Target, the ribonuclease P protein component of Candidatus Falkowbacteria: MLPKENRITKKNEFDAFFGKEFKRAGGYSVSSKNFVIKSIMKKDGKSRIGFIINTKVDKRASVRNKIKRQVREVFHMNLNNLKKTVEILVVIQKGAKSLDFGQIEEEIVDLLKKMQLL

Starting design, a 63-residue minibinder: GLSSDEYLEILIRRIREINAADKNGGGAVAVMELMMAYKPYLTEANYDEAKRVFGEFYDYDHQ

Predicted starting complex, target first:
Amino acid sequence: MLPKENRITKKNEFDAFFGKEFKRAGGYSVSSKNFVIKSIMKKDGKSRIGFIINTKVDKRASVRNKIKRQVREVFHMNLNNLKKTVEILVVIQKGAKSLDFGQIEEEIVDLLKKMQLL
Amino acid sequence: GLSSDEYLEILIRRIREINAADKNGGGAVAVMELMMAYKPYLTEANYDEAKRVFGEFYDYDHQ
Repeated sequence: MLPKENRITKKNEFDAFFGKEFKRAGGYSVSSKNFVIKSIMKKDGKSRIGFIINTKVDKRASVRNKIKRQVREVFHMNLNNLKKTVEILVVIQKGAKSLDFGQIEEEIVDLLKKMQLL
Repeated sequence: GLSSDEYLEILIRRIREINAADKNGGGAVAVMELMMAYKPYLTEANYDEAKRVFGEFYDYDHQ
């Protein structure tokens, strides 16, 4: 499991990934069919990852939580391989429900490579 | 100019419109961008209400 110290969980911390403050922080964003990933470089501390999922993916919280757990596990597996210390936001889109774990992993790893984080 | 309450009313209507048109779930980005644009014109309480409305359509990761 991705450790709690590597998670963004406070609602007010998500604002940093949007608007003028994101641009001023040198924030970077990439997307695929099923994910948007946004990053902000950090000078110190630990990398942290936050997640947003559309409730339209499935009305059942248990299904949405399973998808989030799978995405978190990809970041856990890659945490020690990140080239920089970063704050990351992952926006999980509707199509992610149709992916198995290997497909989630491949798509996210490709995005992280585009961001030069892997 | 508009009051904070009037800005909030417009923002909530637009949040709902964006979510209704959202095919892929990428609307979260558009809604958050809009909320950040409106934030300077909202009281803290009204911004919190906008975040509550956002939460009707999108889960944050909570622990």

The site had two neighboring parts. The binder's second and third helices lay against a helix and loop carrying the target's Lys11, Asp15 and Phe18. A short binder strand paired with the target strand around Ile52 and Ile53, near the target's basic Arg64 and Arg72. However plausible they look, all the structures and binding effects here were computed, not measured. Each mutant was compared with its parent, the best design up to that point.

K51W made predicted binding stronger. In the binder's third helix, Lys51 had formed a salt bridge with target Asp15, and had packed on target Lys11 and hydrogen-bonded to its backbone. Tryptophan gave up the polar contacts but lay against both Lys11 and Phe14 of the target, while binder Asp48 and Asp61 gained salt bridges to target Lys11 and Lys68, respectively. A broad ring covering nonpolar surface was probably worth more than the lost bonds. This mutant became the parent.

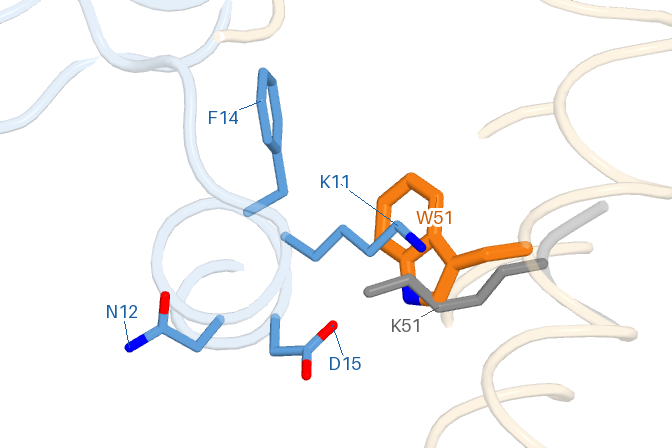
K51W near target Lys11, Phe14 and Asp15, with the old side chain gray, the new one orange and target residues blue. Throughout, dashed lines are the polar contacts of just the one model drawn; the text follows the consensus of the predictions, so the two can differ.

F54M left the ranking essentially unchanged. Binder Phe54, in the same helix, had rested on target Ile52, whereas methionine found no steady partner. Either that packing mattered little, or a new hydrogen bond from binder Trp51 to target Asp15 made up for it.

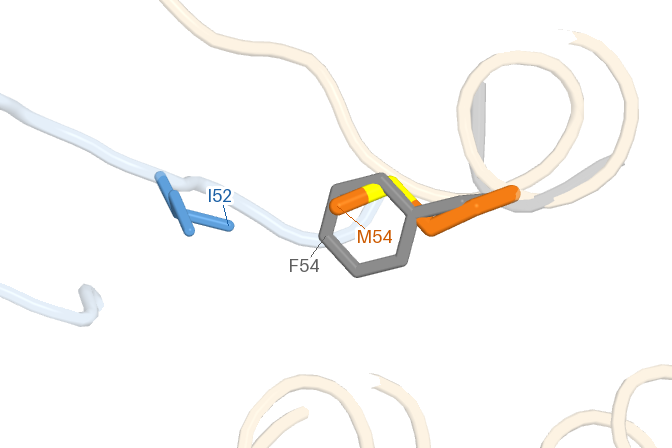
F54M beside target Ile52.

E56K also ranked about level with the parent. Both side chains only grazed target Thr55 from the third helix, so the charge reversal presumably had little to act on.

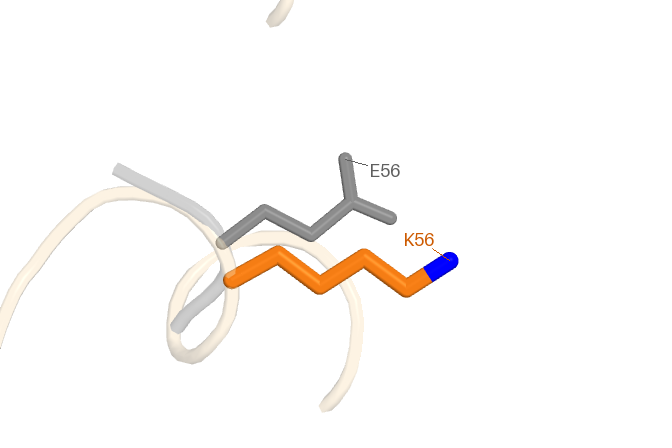
E56K, with no target residue near enough to draw.

With N19D+Y58W, predicted binding stayed much the same. Asp19, in the binder's first helix, kept the backbone hydrogen bond to target Lys56 and added a salt bridge to it. On the binder strand, Trp58 covered target Ile52 and Asn54 as tyrosine had, and reached Ile53 too. Losses elsewhere, including the hydrogen bond from binder Asn24 to target Gln93, may have offset these additions. Neither replacement was kept.

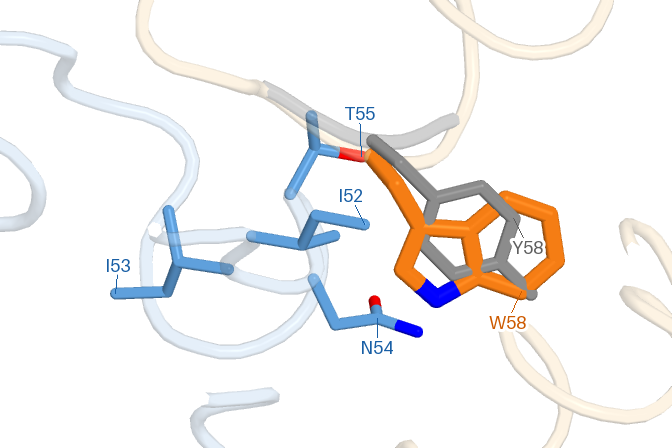
Y58W alongside target Ile52, Ile53, Asn54 and Thr55.

The M35R mutant was predicted to bind more tightly. Met35, in the binder's second helix, had made no lasting contact, but arginine formed a salt bridge with target Asp15, the carboxylate that had lost a partner through K51W. Binder Met32 also settled onto target Phe14. The gain likely came from putting an idle position to work without sacrificing the tryptophan, and the parent now carried K51W+M35R.

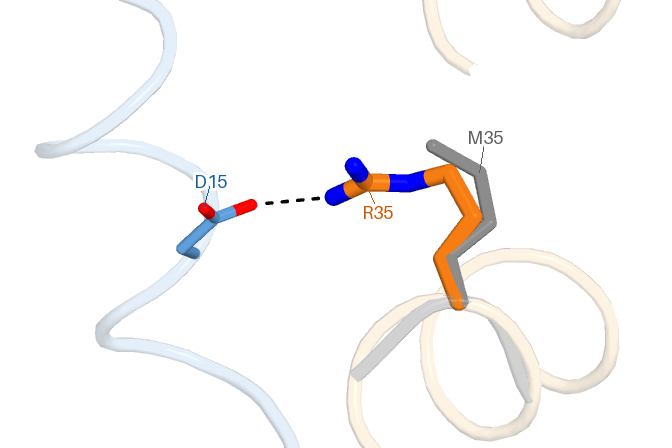
M35R with target Asp15.

H62D made no appreciable difference. In the binder's tail, aspartate merely brushed target Thr9, as histidine had, and the added charge found no partner.

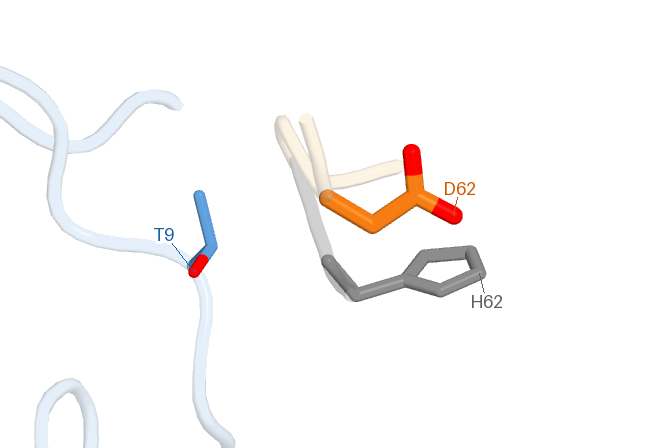
H62D next to target Thr9.

N46D+F57L ranked worse. Both positions were in the binder's third helix, where residue 46 had no steady target contact before or after, and Leu57 preserved the backbone hydrogen bonds that Phe57 had made with target Thr55. The contacts did not explain the decline, and this mutant alone could not assign it to either replacement.

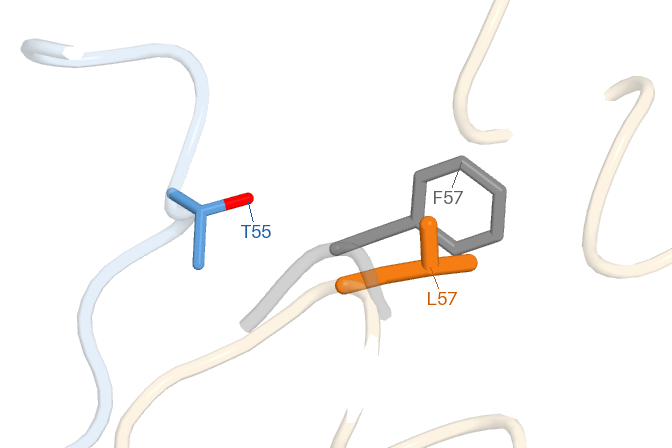
F57L beside target Thr55.

M36Q weakened predicted binding. From the second helix, binder Met36 had packed against target Asp15 and Phe18. Glutamine stayed on Phe18 and hydrogen-bonded to target Glu21, but left Asp15, and binder Asp61 lost its backbone pairing with target Phe51. A polar amide was probably a poorer cover for this patch than methionine's flexible, nonpolar chain.

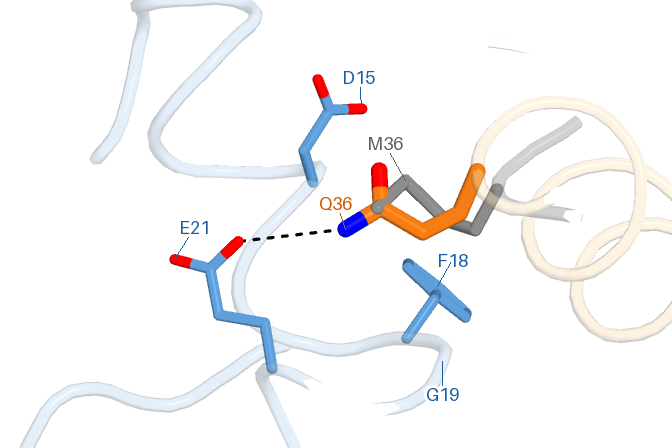
M36Q among target Asp15, Phe18, Gly19 and Glu21.

Y7R neither raised nor lowered the ranking noticeably, and was not kept. That fitted its place in the binder's first helix, where neither tyrosine nor arginine engaged the target.

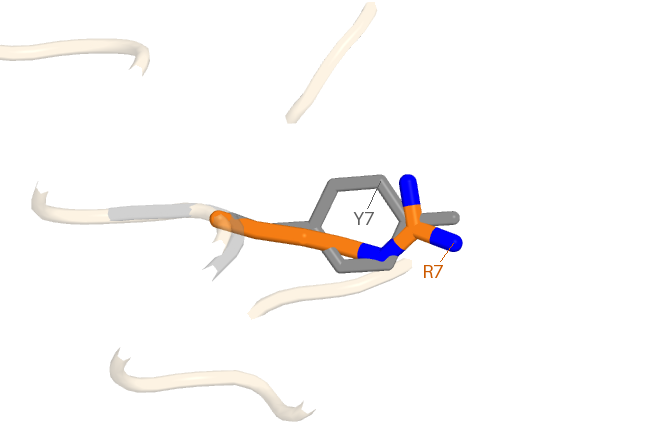
Y7R, with no target residue within drawing range.

F57L on its own was predicted to bind about as well as the parent. Its hydrogen bonds to target Thr55 ran through the binder's backbone and evidently did not need the ring. This suggested that the earlier drop came from N46D, either alone or in combination with the leucine.

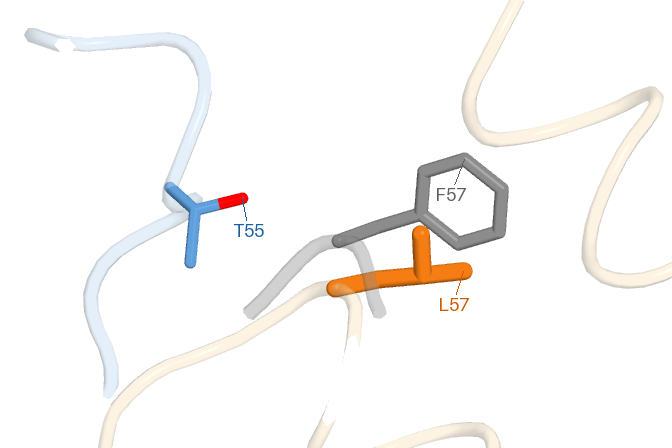
F57L and target Thr55.

Y7R+L34A ranked better. Neither binder position, in the first and second helices, had steady contact with the target before or after. Elsewhere, binder Asn19 and Tyr58 gained hydrogen bonds to target Asn54, and binder Asn24 to target Gln93, while the salt bridge from binder Lys39 to target Asp15 and the backbone pairing of binder Asp61 with target Phe51 disappeared. Since Y7R alone had been neutral, L34A or the combination seemed responsible, perhaps because a smaller side chain let the helices settle differently. Both replacements joined K51W+M35R in the parent.

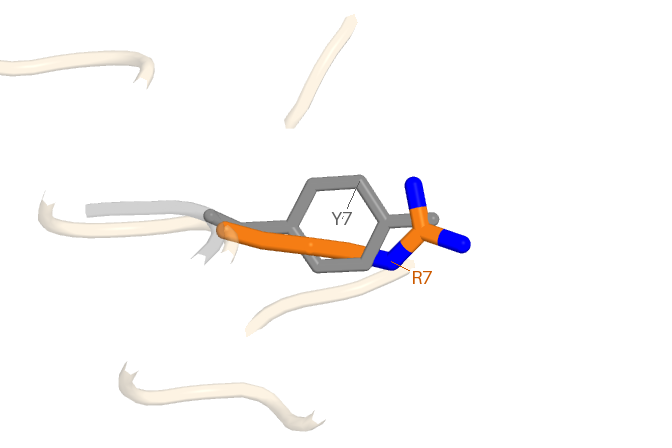
Y7R, with no target residue close enough to appear.

For D61E, predicted binding was weaker. Just beyond the binder strand, Asp61 had formed salt bridges with target Lys68 and Arg72. Glutamate kept Arg72, reached target Arg7 and both packed and paired with target Phe51, but let go of Lys68. The shorter acid may have sat better between Lys68 and Arg72; a richer set of contacts was no guarantee of improvement.

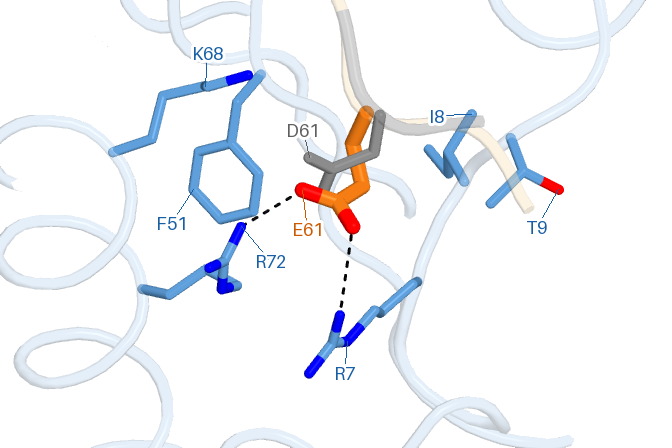
D61E amid target Arg7, Phe51, Lys68 and Arg72.

N24H+M36I produced no clear change in rank. In the loop after the binder's first helix, His24 retained the backbone pairing with target Lys94 but lost the hydrogen bond to target Gln93. Binder Ile36 packed on target Asp15 and Phe18 just as methionine had, consistent with a preference for nonpolar side chains there, although it was not tested alone.

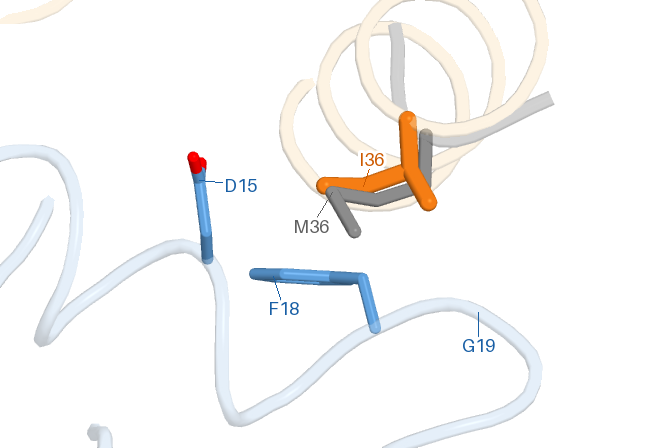
M36I against target Asp15, Phe18 and Gly19.

The D59Q mutant was predicted to bind more weakly. Asp59, on the binder strand, had paired with the backbone of target Ile53, packed against that residue and formed a salt bridge with target Arg64. Glutamine preserved the pairing, but lost the packing and offered Arg64 only a hydrogen bond. Removing a negative charge from this basic neighborhood was a likely cost.

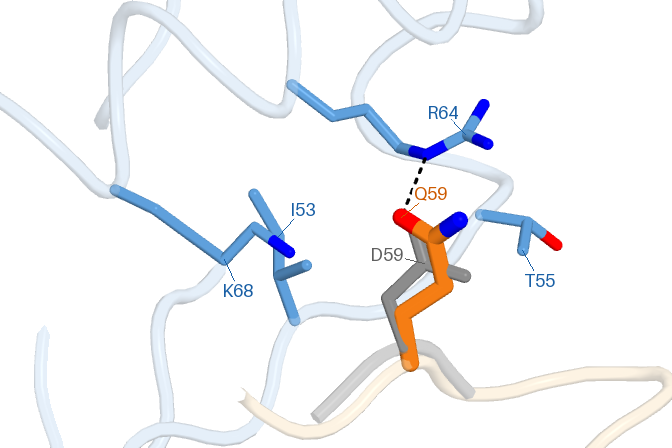
D59Q near target Ile53, Thr55, Arg64 and Lys68.

N24Q+D59E likewise ranked worse. Binder Gln24 lost the hydrogen bonds to target Gln93 and Lys94. Binder Glu59 kept the strand pairing and formed salt bridges with target Arg64 and Lys68, but its neighbor Tyr58 came off target Ile52. The loosened loop, the longer acid or both could have been at fault. As glutamine and glutamate are each a carbon longer than aspartate, length may have mattered at position 59 along with charge.

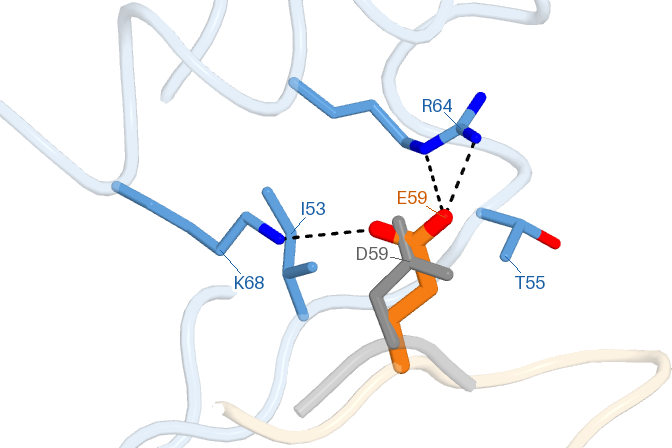
D59E near target Ile53, Thr55, Arg64 and Lys68.

Y58L made predicted binding far weaker. Leucine still touched target Ile52 and Asn54, but could not supply the tyrosine's hydrogen bond to Asn54. Binder Phe54 also lost its hold on target Ile52, and binder Tyr47 on target Lys11. Tryptophan had been tolerated here alongside N19D in an earlier parent, so a large, flat ring supporting the surrounding packing may have counted for more than the hydroxyl itself.

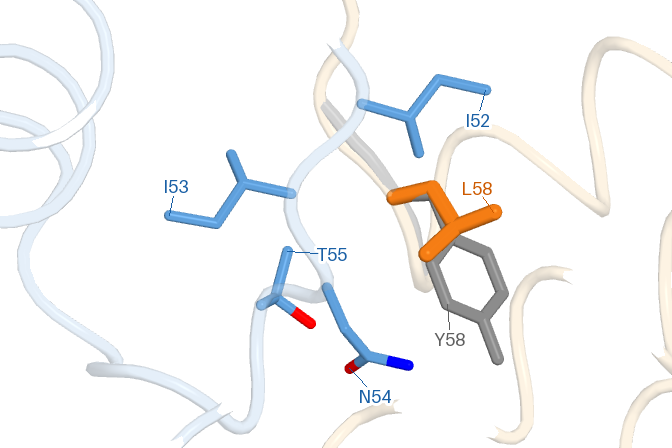
Y58L alongside target Ile52, Ile53, Asn54 and Thr55.

F57Q+Y60I ranked below the parent. Binder Gln57 kept the backbone hydrogen bonds to target Thr55, and Ile60, on the binder strand, still met target Phe14, though binder Asn19 lost its hydrogen bond to target Asn54. Poorer coverage of Phe14 or a polar residue at position 57 might have been the cause, but the contacts did not distinguish between them.

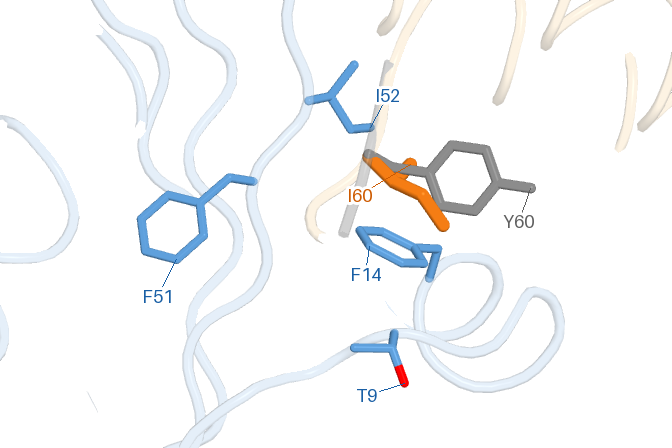
Y60I with target Thr9, Phe14, Phe51 and Ile52.

Under F57Y, predicted binding held steady. The backbone hydrogen bonds to target Thr55 persisted, as they had with leucine, and the added hydroxyl made no new target contact.

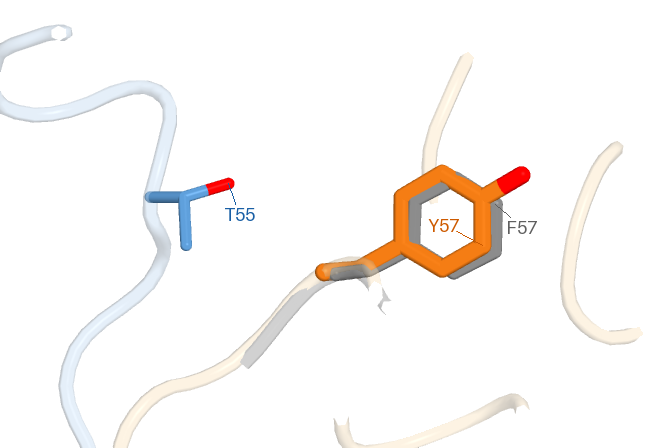
F57Y next to target Thr55.

M36Q, now in the parent carrying Y7R+L34A, again ranked worse. This time glutamine packed on target Phe18 and Gly19 and hydrogen-bonded to the Phe18 backbone, but once more it left target Asp15. In both backgrounds, a new hydrogen bond apparently failed to repay the loss of methionine's packing.

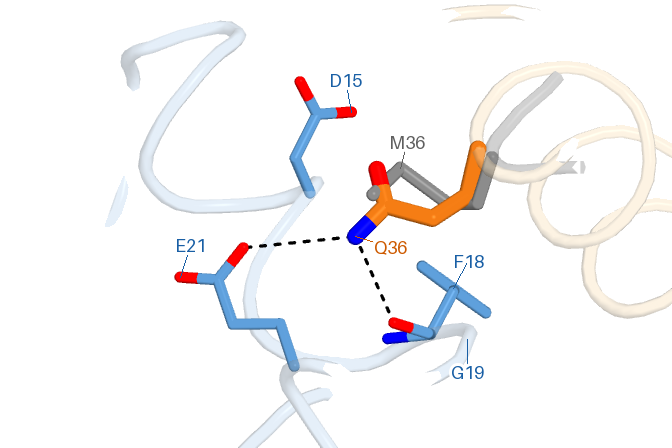
M36Q with target Asp15, Phe18, Gly19 and Glu21.

The best design overall was Y7R+L34A+M35R+K51W, which ranked far better than the start and had a confidently predicted interface.

Final sequence: GLSSDERLEILIRRIREINAADKNGGGAVAVMEARMAYKPYLTEANYDEAWRVFGEFYDYDHQ

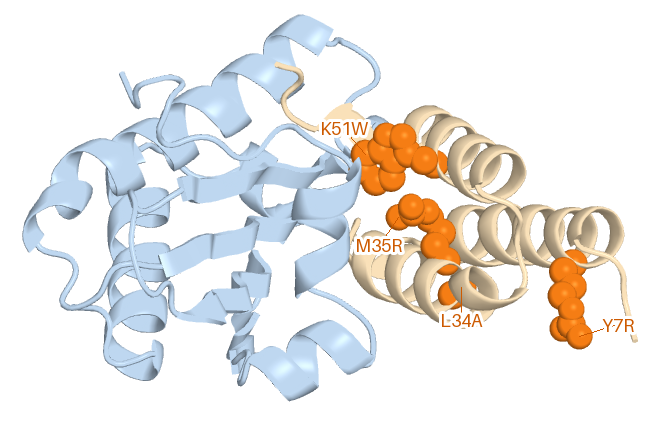
The final complex, with the target pale blue, the binder pale orange and side chains that differ from the start as orange spheres.

On the target's helical side, the predictions favored a broad aromatic at binder position 51 over target Lys11 and Phe14, arginine at 35 facing target Asp15, and a nonpolar side chain at 36 against target Asp15 and Phe18. Along the paired strands, they favored a large aromatic at binder position 58 over target Ile52 and Asn54, with aspartates at 59 and 61 facing target Arg64, Lys68 and Arg72. Binder position 57 bonded through its backbone and accepted leucine or tyrosine, while alanine at 34, together with Arg7 on the binder, seemed to help indirectly. The replacements to avoid, by these predictions, were glutamine at 36, leucine at 58, and longer or uncharged substitutes for the two aspartates, even where they brought new contacts.